Client: My target is a helix-hairpin-helix domain-containing protein from Bacillota: MTPPDESGPAAGAQGEPAEETAPPAPGDQAVEEEAASFRLDPNTASYEELQTLPGIGPVLAARIIEYRETMGKFRTIDDLLAVKGIGEKTLAKIRPYLVIKE

The starting antibody Fv is: VH: QVQLLQSGAELVRPGASVTLSCKASGYDFTFHATHWVKQTPVRGLDWIGAFQVIEDITASNQKVKGRAILTADKSSSTAYMELRSLTSEDSAVYYCTRQNFNGLLDVWGTGTTVTVSS VL: DVLMTQTPLSLPVSLGGQASISCRSSQSLVDSNGETKLEWYLQKPGQSPKLLIYKVSNRFSGVPDRFSGSGSGTDFTLKISRVETEDLGVYYCFQRLDGRRTFGGGTKLEIK

Predicted starting complex, target first:
Amino acid sequence: MTPPDESGPAAGAQGEPAEETAPPAPGDQAVEEEAASFRLDPNTASYEELQTLPGIGPVLAARIIEYRETMGKFRTIDDLLAVKGIGEKTLAKIRPYLVIKE
Amino acid sequence: QVQLLQSGAELVRPGASVTLSCKASGYDFTFHATHWVKQTPVRGLDWIGAFQVIEDITASNQKVKGRAILTADKSSSTAYMELRSLTSEDSAVYYCTRQNFNGLLDVWGTGTTVTVSS
Amino acid sequence: DVLMTQTPLSLPVSLGGQASISCRSSQSLVDSNGETKLEWYLQKPGQSPKLLIYKVSNRFSGVPDRFSGSGSGTDFTLKISRVETEDLGVYYCFQRLDGRRTFGGGTKLEIK
């Protein structure tokens, strides 16, 4: 589940659906672009956002945060292997949803 | 309520060791690193290091590497710092403090005064 | 090591007056995500330190809006408008860029 980024949401009533549809999405291109737009940076993602990743529960989310905030930022996605309980199998599952800026 | 309660004052001789304790309550101790900070009148606040139970990892200031041993007992929710080979420069107030999930030191202990008498 | 230099060491102020405390780092505190890892702490007499400001200018929960932080890169300022007796104590800037952690030397805010 991708964390919401509604800073200042006025989640009011949903009485008026926007029947005006979004433009037709290209097949595989649209899927890739949506995955990229939902990518999380493990250096900044919240405790709740990290738990939207497959196989990442409360324990692993806390471990990711505690590692990065104590030891310093992850430099590559592969650096997540330093986190207890994140092995190659888990990393492969979560990699499509991650980005590290730089 | 979230609290860190520290052990009482210590008077120790040069060359000895001392172990300071920091008991956490009101939160899941295992999910949050505990940091230690030294305070003296001359230098003010000085970060010593951190220990995190959930990763079993220690980070420390290079100046105290090897002399400050950070541990924890999760069954009692207590963090410990052992300072070895004490000198008069180790006379200080030592604080423990909790790291929250944003990396901020948002709760501080009561402080423990260590006096190294030469 | 990142050095943090605070000025002044002691800052006498009248109640109701304004205070301005400077903090300078020996290198930029901006990380690769564009966040500036600069915080301010207050230690009131006889108390433990408490977090006031994070990311240069964000007030921590419960901190009055009389406190404001500003600055960028290496040069930072904490301003206190309408100083009250509860504001007295020692103020420390603090950096935590990339897992390194350094406090400034402190600034004692006191009544003239």

How does it sit?

Consultant: Structures and binding effects here are computed estimates, untested by experiment. Numbering runs sequentially along each chain; I label antibody residues heavy or light, and the rest are the target's.

The heavy chain covers a helical face. Heavy Phe31 lies against Pro58, Val59 and Ala62, and heavy Phe101 against Tyr47, Ala62 and Ile65. Heavy Gln99 hydrogen-bonds to Glu66 and Thr70. Light Arg96 forms a salt bridge with Glu69, while light CDR1 gathers around Lys73 in a target loop. Each mutant is compared with the template, the best design so far.

Client: What does light Ser32→Lys do in CDR1?

Consultant: It ranks better and becomes the template. Serine hydrogen-bonds to Lys73; lysine rests against that residue and bonds to the backbone of Phe74 and Arg75, so its longer reach probably helps. Light Glu35 also gains a salt bridge to Lys73, and heavy Gln52 meets Thr70, although light Lys37 now sits near Lys73's like charge.

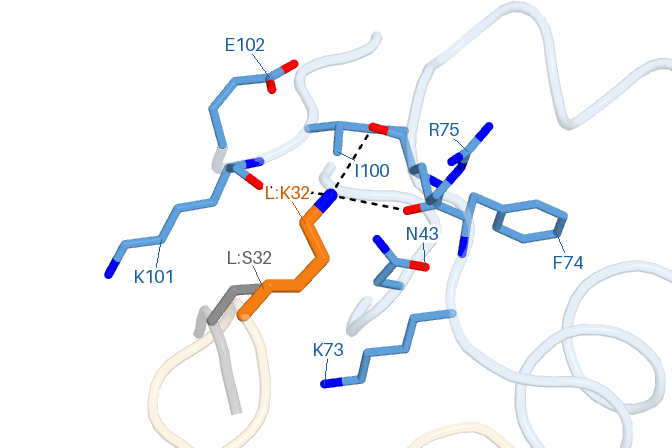
Light Ser32→Lys near Lys73, Phe74 and Arg75, with the old side chain gray, the new orange and target residues blue. Here and below, any dashes link polar atoms that lie close in one sampled model; the text follows the consensus of the predictions, so the two can differ.

Client: And heavy His32→Tyr, in CDR1?

Consultant: That ranks far worse, with no reliable binding pose. Histidine only grazes Glu66. The larger ring may crowd the loop, but that faint contact doesn't explain the result.

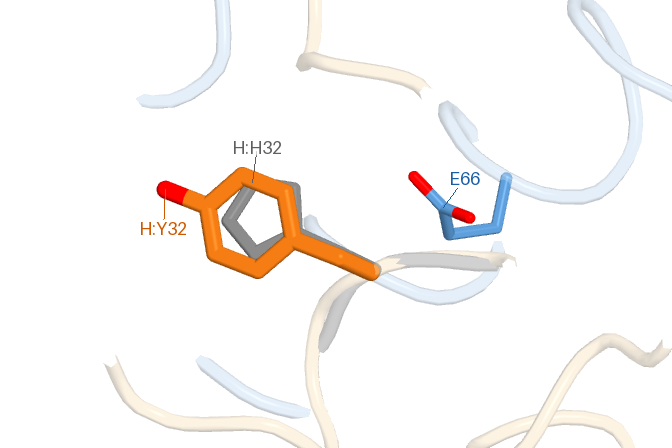
Heavy His32→Tyr beside Glu66, overlaid on the template's pose.

Client: How about light Asn33→Glu?

Consultant: It underperforms badly in silico. Asparagine hydrogen-bonds to both Asp41 and Lys73. Glutamate still touches Thr44 and Lys73, but loses both bonds and brings a negative charge near Asp41. Light Lys32 also loses its bond to Phe74. A neutral amide, able to donate and accept hydrogen bonds, seems better suited between opposite charges.

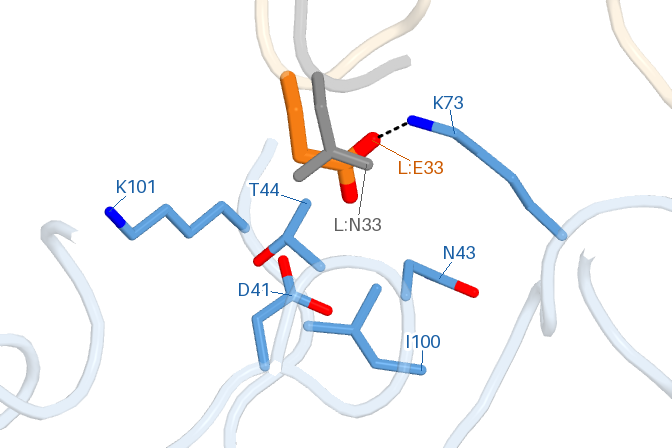
Light Asn33→Glu among Asp41, Thr44 and Lys73.

Client: What happens with heavy Phe31→Val?

Consultant: The mutant ranks much lower, and its placement is uncertain. In the template, the ring spans Tyr47, Pro58, Val59 and Ala62. Valine is hydrophobic too, but probably cannot cover that patch as a broad, flat ring does.

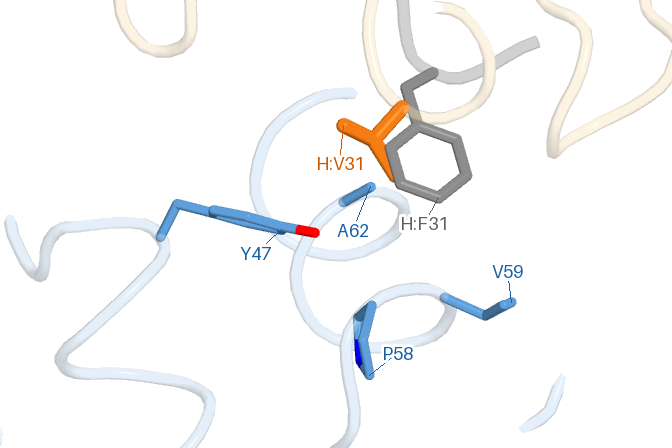
Heavy Phe31→Val with Tyr47, Pro58, Val59 and Ala62.

Client: And heavy Glu55→Trp, in CDR2?

Consultant: This swap is computed to be strongly unfavorable, and no convincing complex emerges. Glutamate lies against Arg63 and Val83 and hydrogen-bonds to the Lys84 backbone. Tryptophan likely fits poorly, adding bulk and removing an acid from positively charged surroundings.

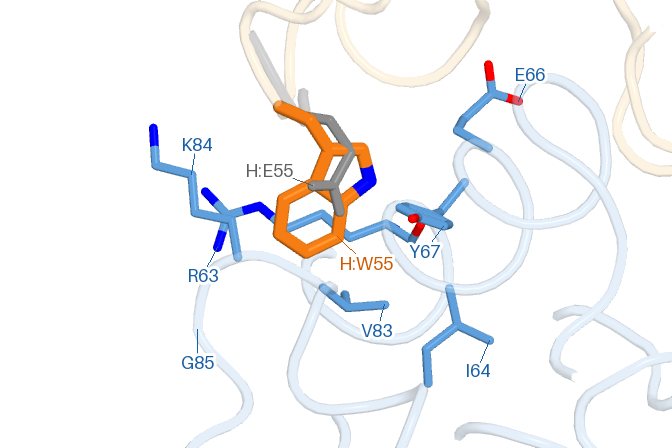
Heavy Glu55→Trp near Arg63, Val83 and Lys84, overlaid on the template's pose.

Client: What about heavy Phe101→Val, in CDR3?

Consultant: It ranks far lower, without a dependable pose. Phenylalanine reaches Tyr47, Ala62 and Ile65 together. A short, branched side chain would presumably leave much of that hydrophobic surface uncovered.

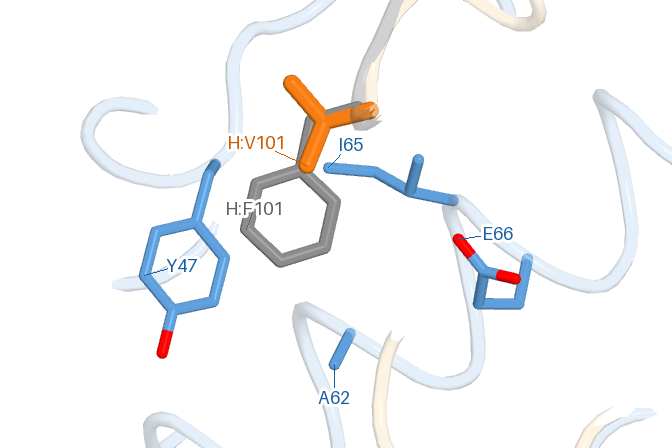
Heavy Phe101→Val facing Tyr47, Ala62 and Ile65, overlaid on the template's pose.

Client: How does light Asp98→Lys fare in CDR3?

Consultant: It ranks much worse, and how it would dock is unclear. Aspartate merely brushes Met71 and Gly72. Reversing its charge might disturb the antibody's own loop; the target contacts offer little explanation.

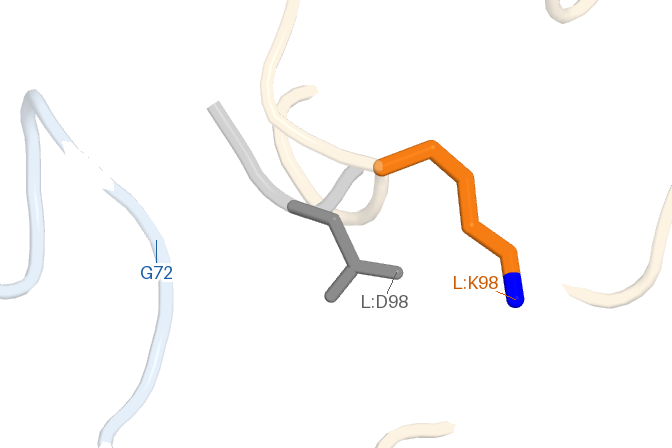
Light Asp98→Lys beside Gly72.

Client: And heavy Asp56→Arg, in CDR2?

Consultant: The mutant underperforms by a wide margin in silico, with no trustworthy pose. Aspartate has only slight contact with Lys84. Arginine could be repelled by that lysine, though this is a tentative inference.

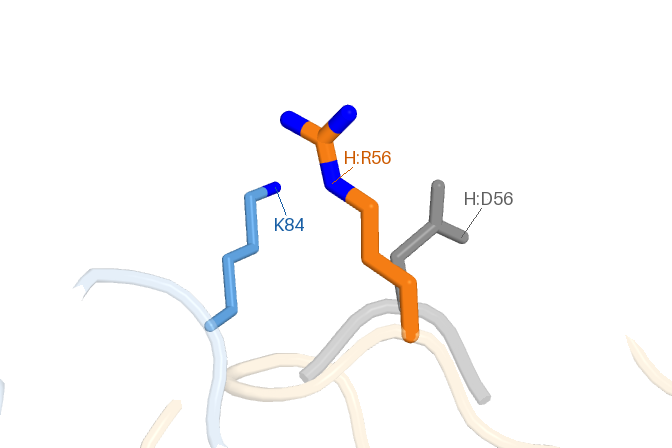
Heavy Asp56→Arg near Lys84, overlaid on the template's pose.

Client: What does heavy Phe31→Met give?

Consultant: It ranks far worse, and the prediction settles on no clear arrangement. Methionine is longer and more flexible than valine, yet neither replaces the ring. The patch around Pro58 and Ala62 appears to want shape as well as hydrophobicity.

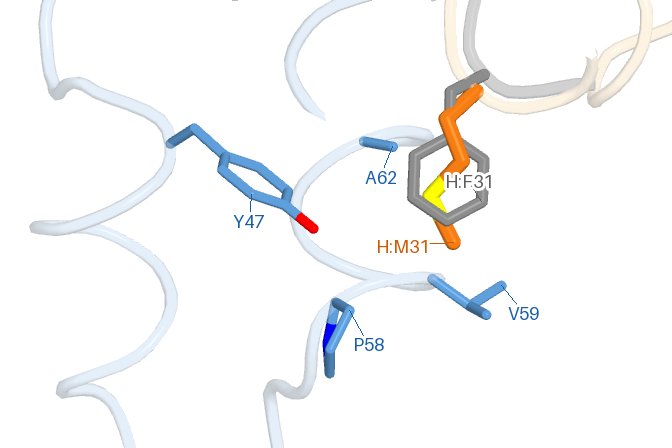
Heavy Phe31→Met with Tyr47, Pro58, Val59 and Ala62.

Client: What about light Lys37→Gln, in CDR1?

Consultant: It ranks about the same, so the template stays. Glutamine removes the like charge near Lys73 and hardly touches it. Meanwhile light Lys32 loses its bonds to the Phe74 and Arg75 backbone, and light Asp31 no longer packs against Lys73. These losses may offset any electrostatic relief.

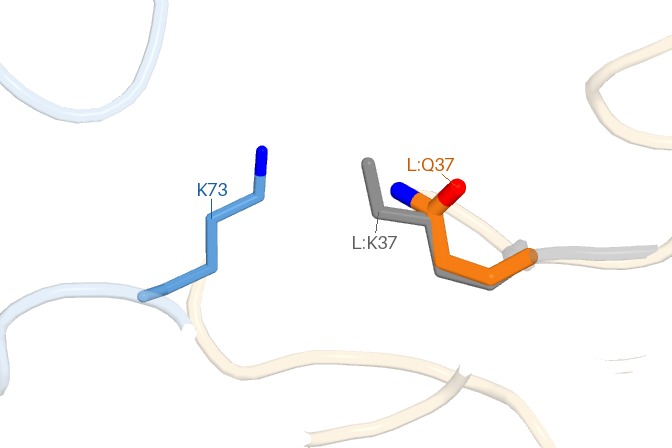
Light Lys37→Gln beside Lys73, with the template overlaid on the mutant's pose.

Client: And light Lys32→Arg?

Consultant: Arginine outperforms lysine in silico and is carried forward. It keeps the contact with Lys73 and the bond to the Arg75 backbone, trades the Phe74 backbone bond for one to Lys101, and also packs against Arg75. Its broad guanidinium group plausibly bridges backbone carbonyls better. Despite the basic neighbors, positive charge can evidently work where its partners are backbone atoms.

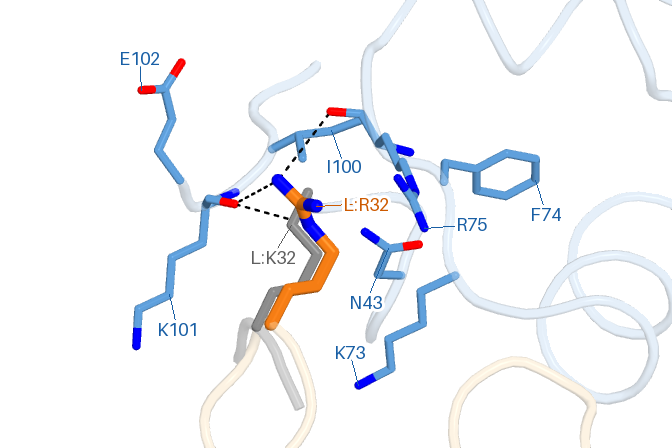
Light Lys32→Arg among Lys73, Phe74, Arg75 and Lys101.

Client: How does heavy Gln52→Leu do in CDR2?

Consultant: It ranks higher and joins the template. Glutamine lies against Glu66 and Thr70 and, in the preceding template, hydrogen-bonds to the Tyr67 backbone. Leucine keeps both packing contacts without the bond. Covering the carbon-rich parts of those side chains may be worth more than burying a polar amide, which must shed its water.

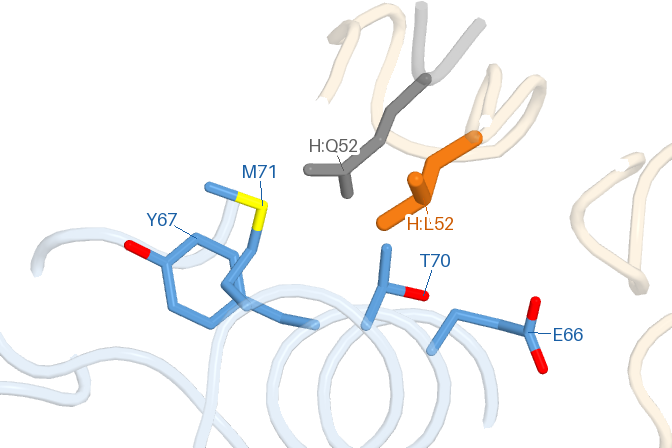
Heavy Gln52→Leu with Glu66, Tyr67, Thr70 and Met71.

Client: And heavy Phe101→Met?

Consultant: That ranks worse. Methionine still reaches Tyr47 and Ile65 but misses Ala62. Heavy Leu52 picks up Met71, while light Arg32 stops packing against Arg75. Taken with valine, this suggests that length preserves part of the fit and the ring fills the site best.

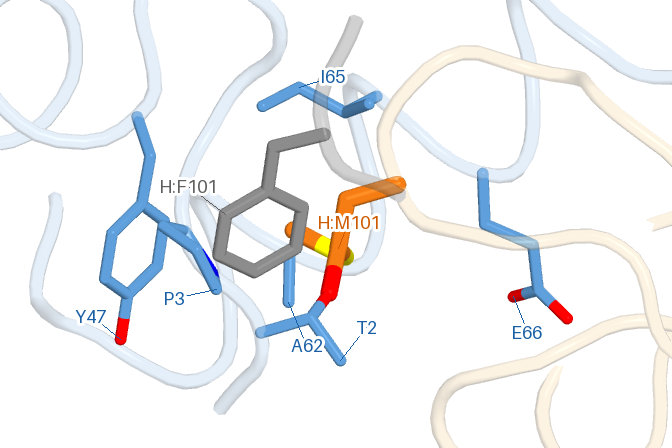
Heavy Phe101→Met facing Tyr47, Ala62 and Ile65.

Client: What happens with light Arg96→Tyr, in CDR3?

Consultant: It is computed to be highly unfavorable. Arginine's salt bridge to Glu69 disappears, and tyrosine scarcely reaches that residue. Heavy Leu52 gains Met71, but heavy Ile54 loses Glu66 and light Arg32 loses its bond to Lys101. The charge pair probably helps position both chains.

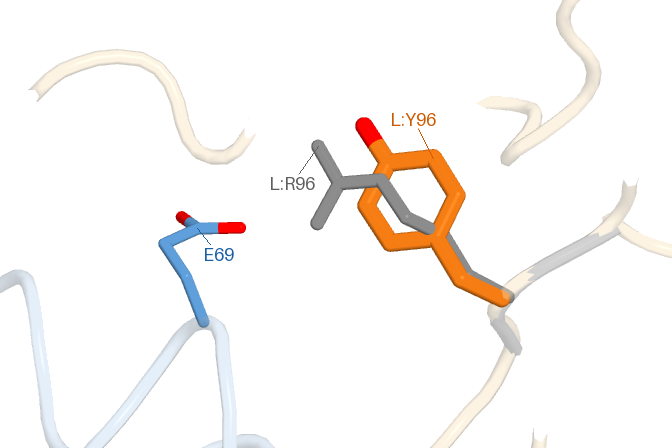
Light Arg96→Tyr beside Glu69, with the template overlaid on the mutant's pose.

Client: How about heavy Leu104→Asp, in CDR3?

Consultant: The template stays, because this ranks lower. Leucine only skims Glu6, and aspartate makes no consistent target contact. Light Lys37 even gains a salt bridge to Glu69, so the contacts don't account for the drop. Leucine may support packing within the antibody.

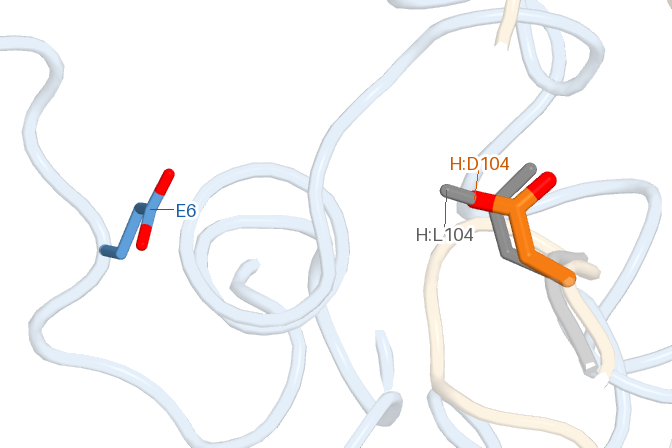
Heavy Leu104→Asp with Glu6.

Client: And heavy Gly103→Glu?

Consultant: It ranks far worse and yields no credible pose. Glycine just touches Glu69. Glutamate would probably add bulk and a like charge there, and might restrict the loop's backbone.

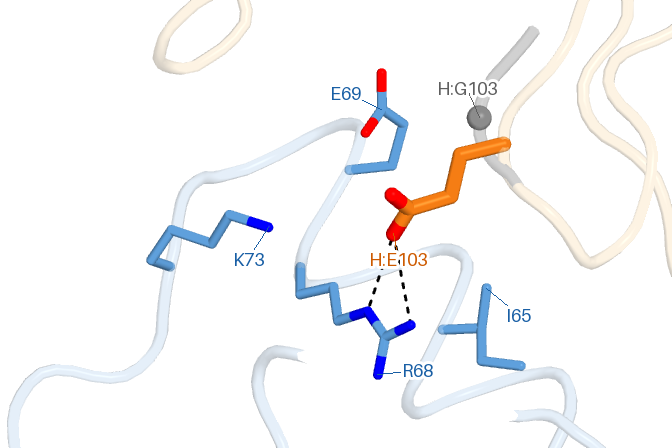
Heavy Gly103→Glu near Ile65, Arg68, Glu69 and Lys73.

Client: Which design comes out best overall?

Consultant: The one carrying light Ser32→Arg, reached through lysine, and heavy Gln52→Leu. It ranks far better than the start, with a confidently predicted interface.

Its sequence is: VH: QVQLLQSGAELVRPGASVTLSCKASGYDFTFHATHWVKQTPVRGLDWIGAFLVIEDITASNQKVKGRAILTADKSSSTAYMELRSLTSEDSAVYYCTRQNFNGLLDVWGTGTTVTVSS VL: DVLMTQTPLSLPVSLGGQASISCRSSQSLVDRNGETKLEWYLQKPGQSPKLLIYKVSNRFSGVPDRFSGSGSGTDFTLKISRVETEDLGVYYCFQRLDGRRTFGGGTKLEIK

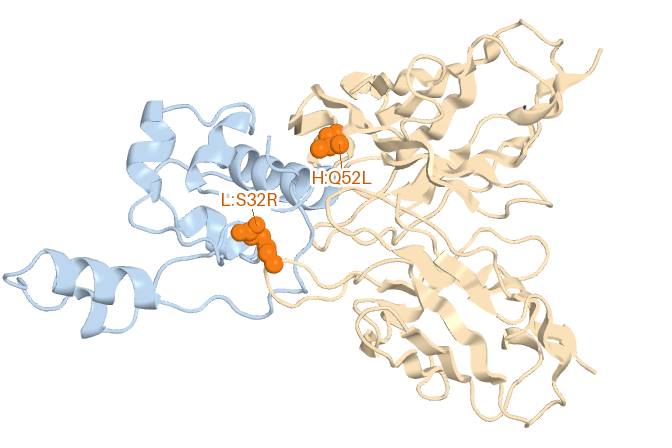
The final complex, with the target pale blue, the antibody pale orange and side chains that differ from the start as orange spheres.

Client: What does this target want from a binder?

Consultant: The predictions favor aromatic rings at heavy Phe31 and heavy Phe101, over the hydrophobic face formed by Tyr47, Pro58, Ala62 and Ile65. They also favor nonpolar packing from heavy Leu52 against Glu66 and Thr70.

Around that core, they favor well-placed polar groups: heavy Glu55 by Arg63 and Lys84, light Arg96 paired with Glu69, neutral light Asn33 between Asp41 and Lys73, and a long hydrogen-bond donor, light Arg32, reaching the target's loop backbone.

They disfavor trading either ring for valine or methionine, placing acids near Asp41 or Glu69, and reversing the charge of heavy Asp56 or light Asp98. Keeping heavy His32, heavy Gly103 and heavy Leu104 also looks prudent, since even residues with little target contact can be costly to swap in these models.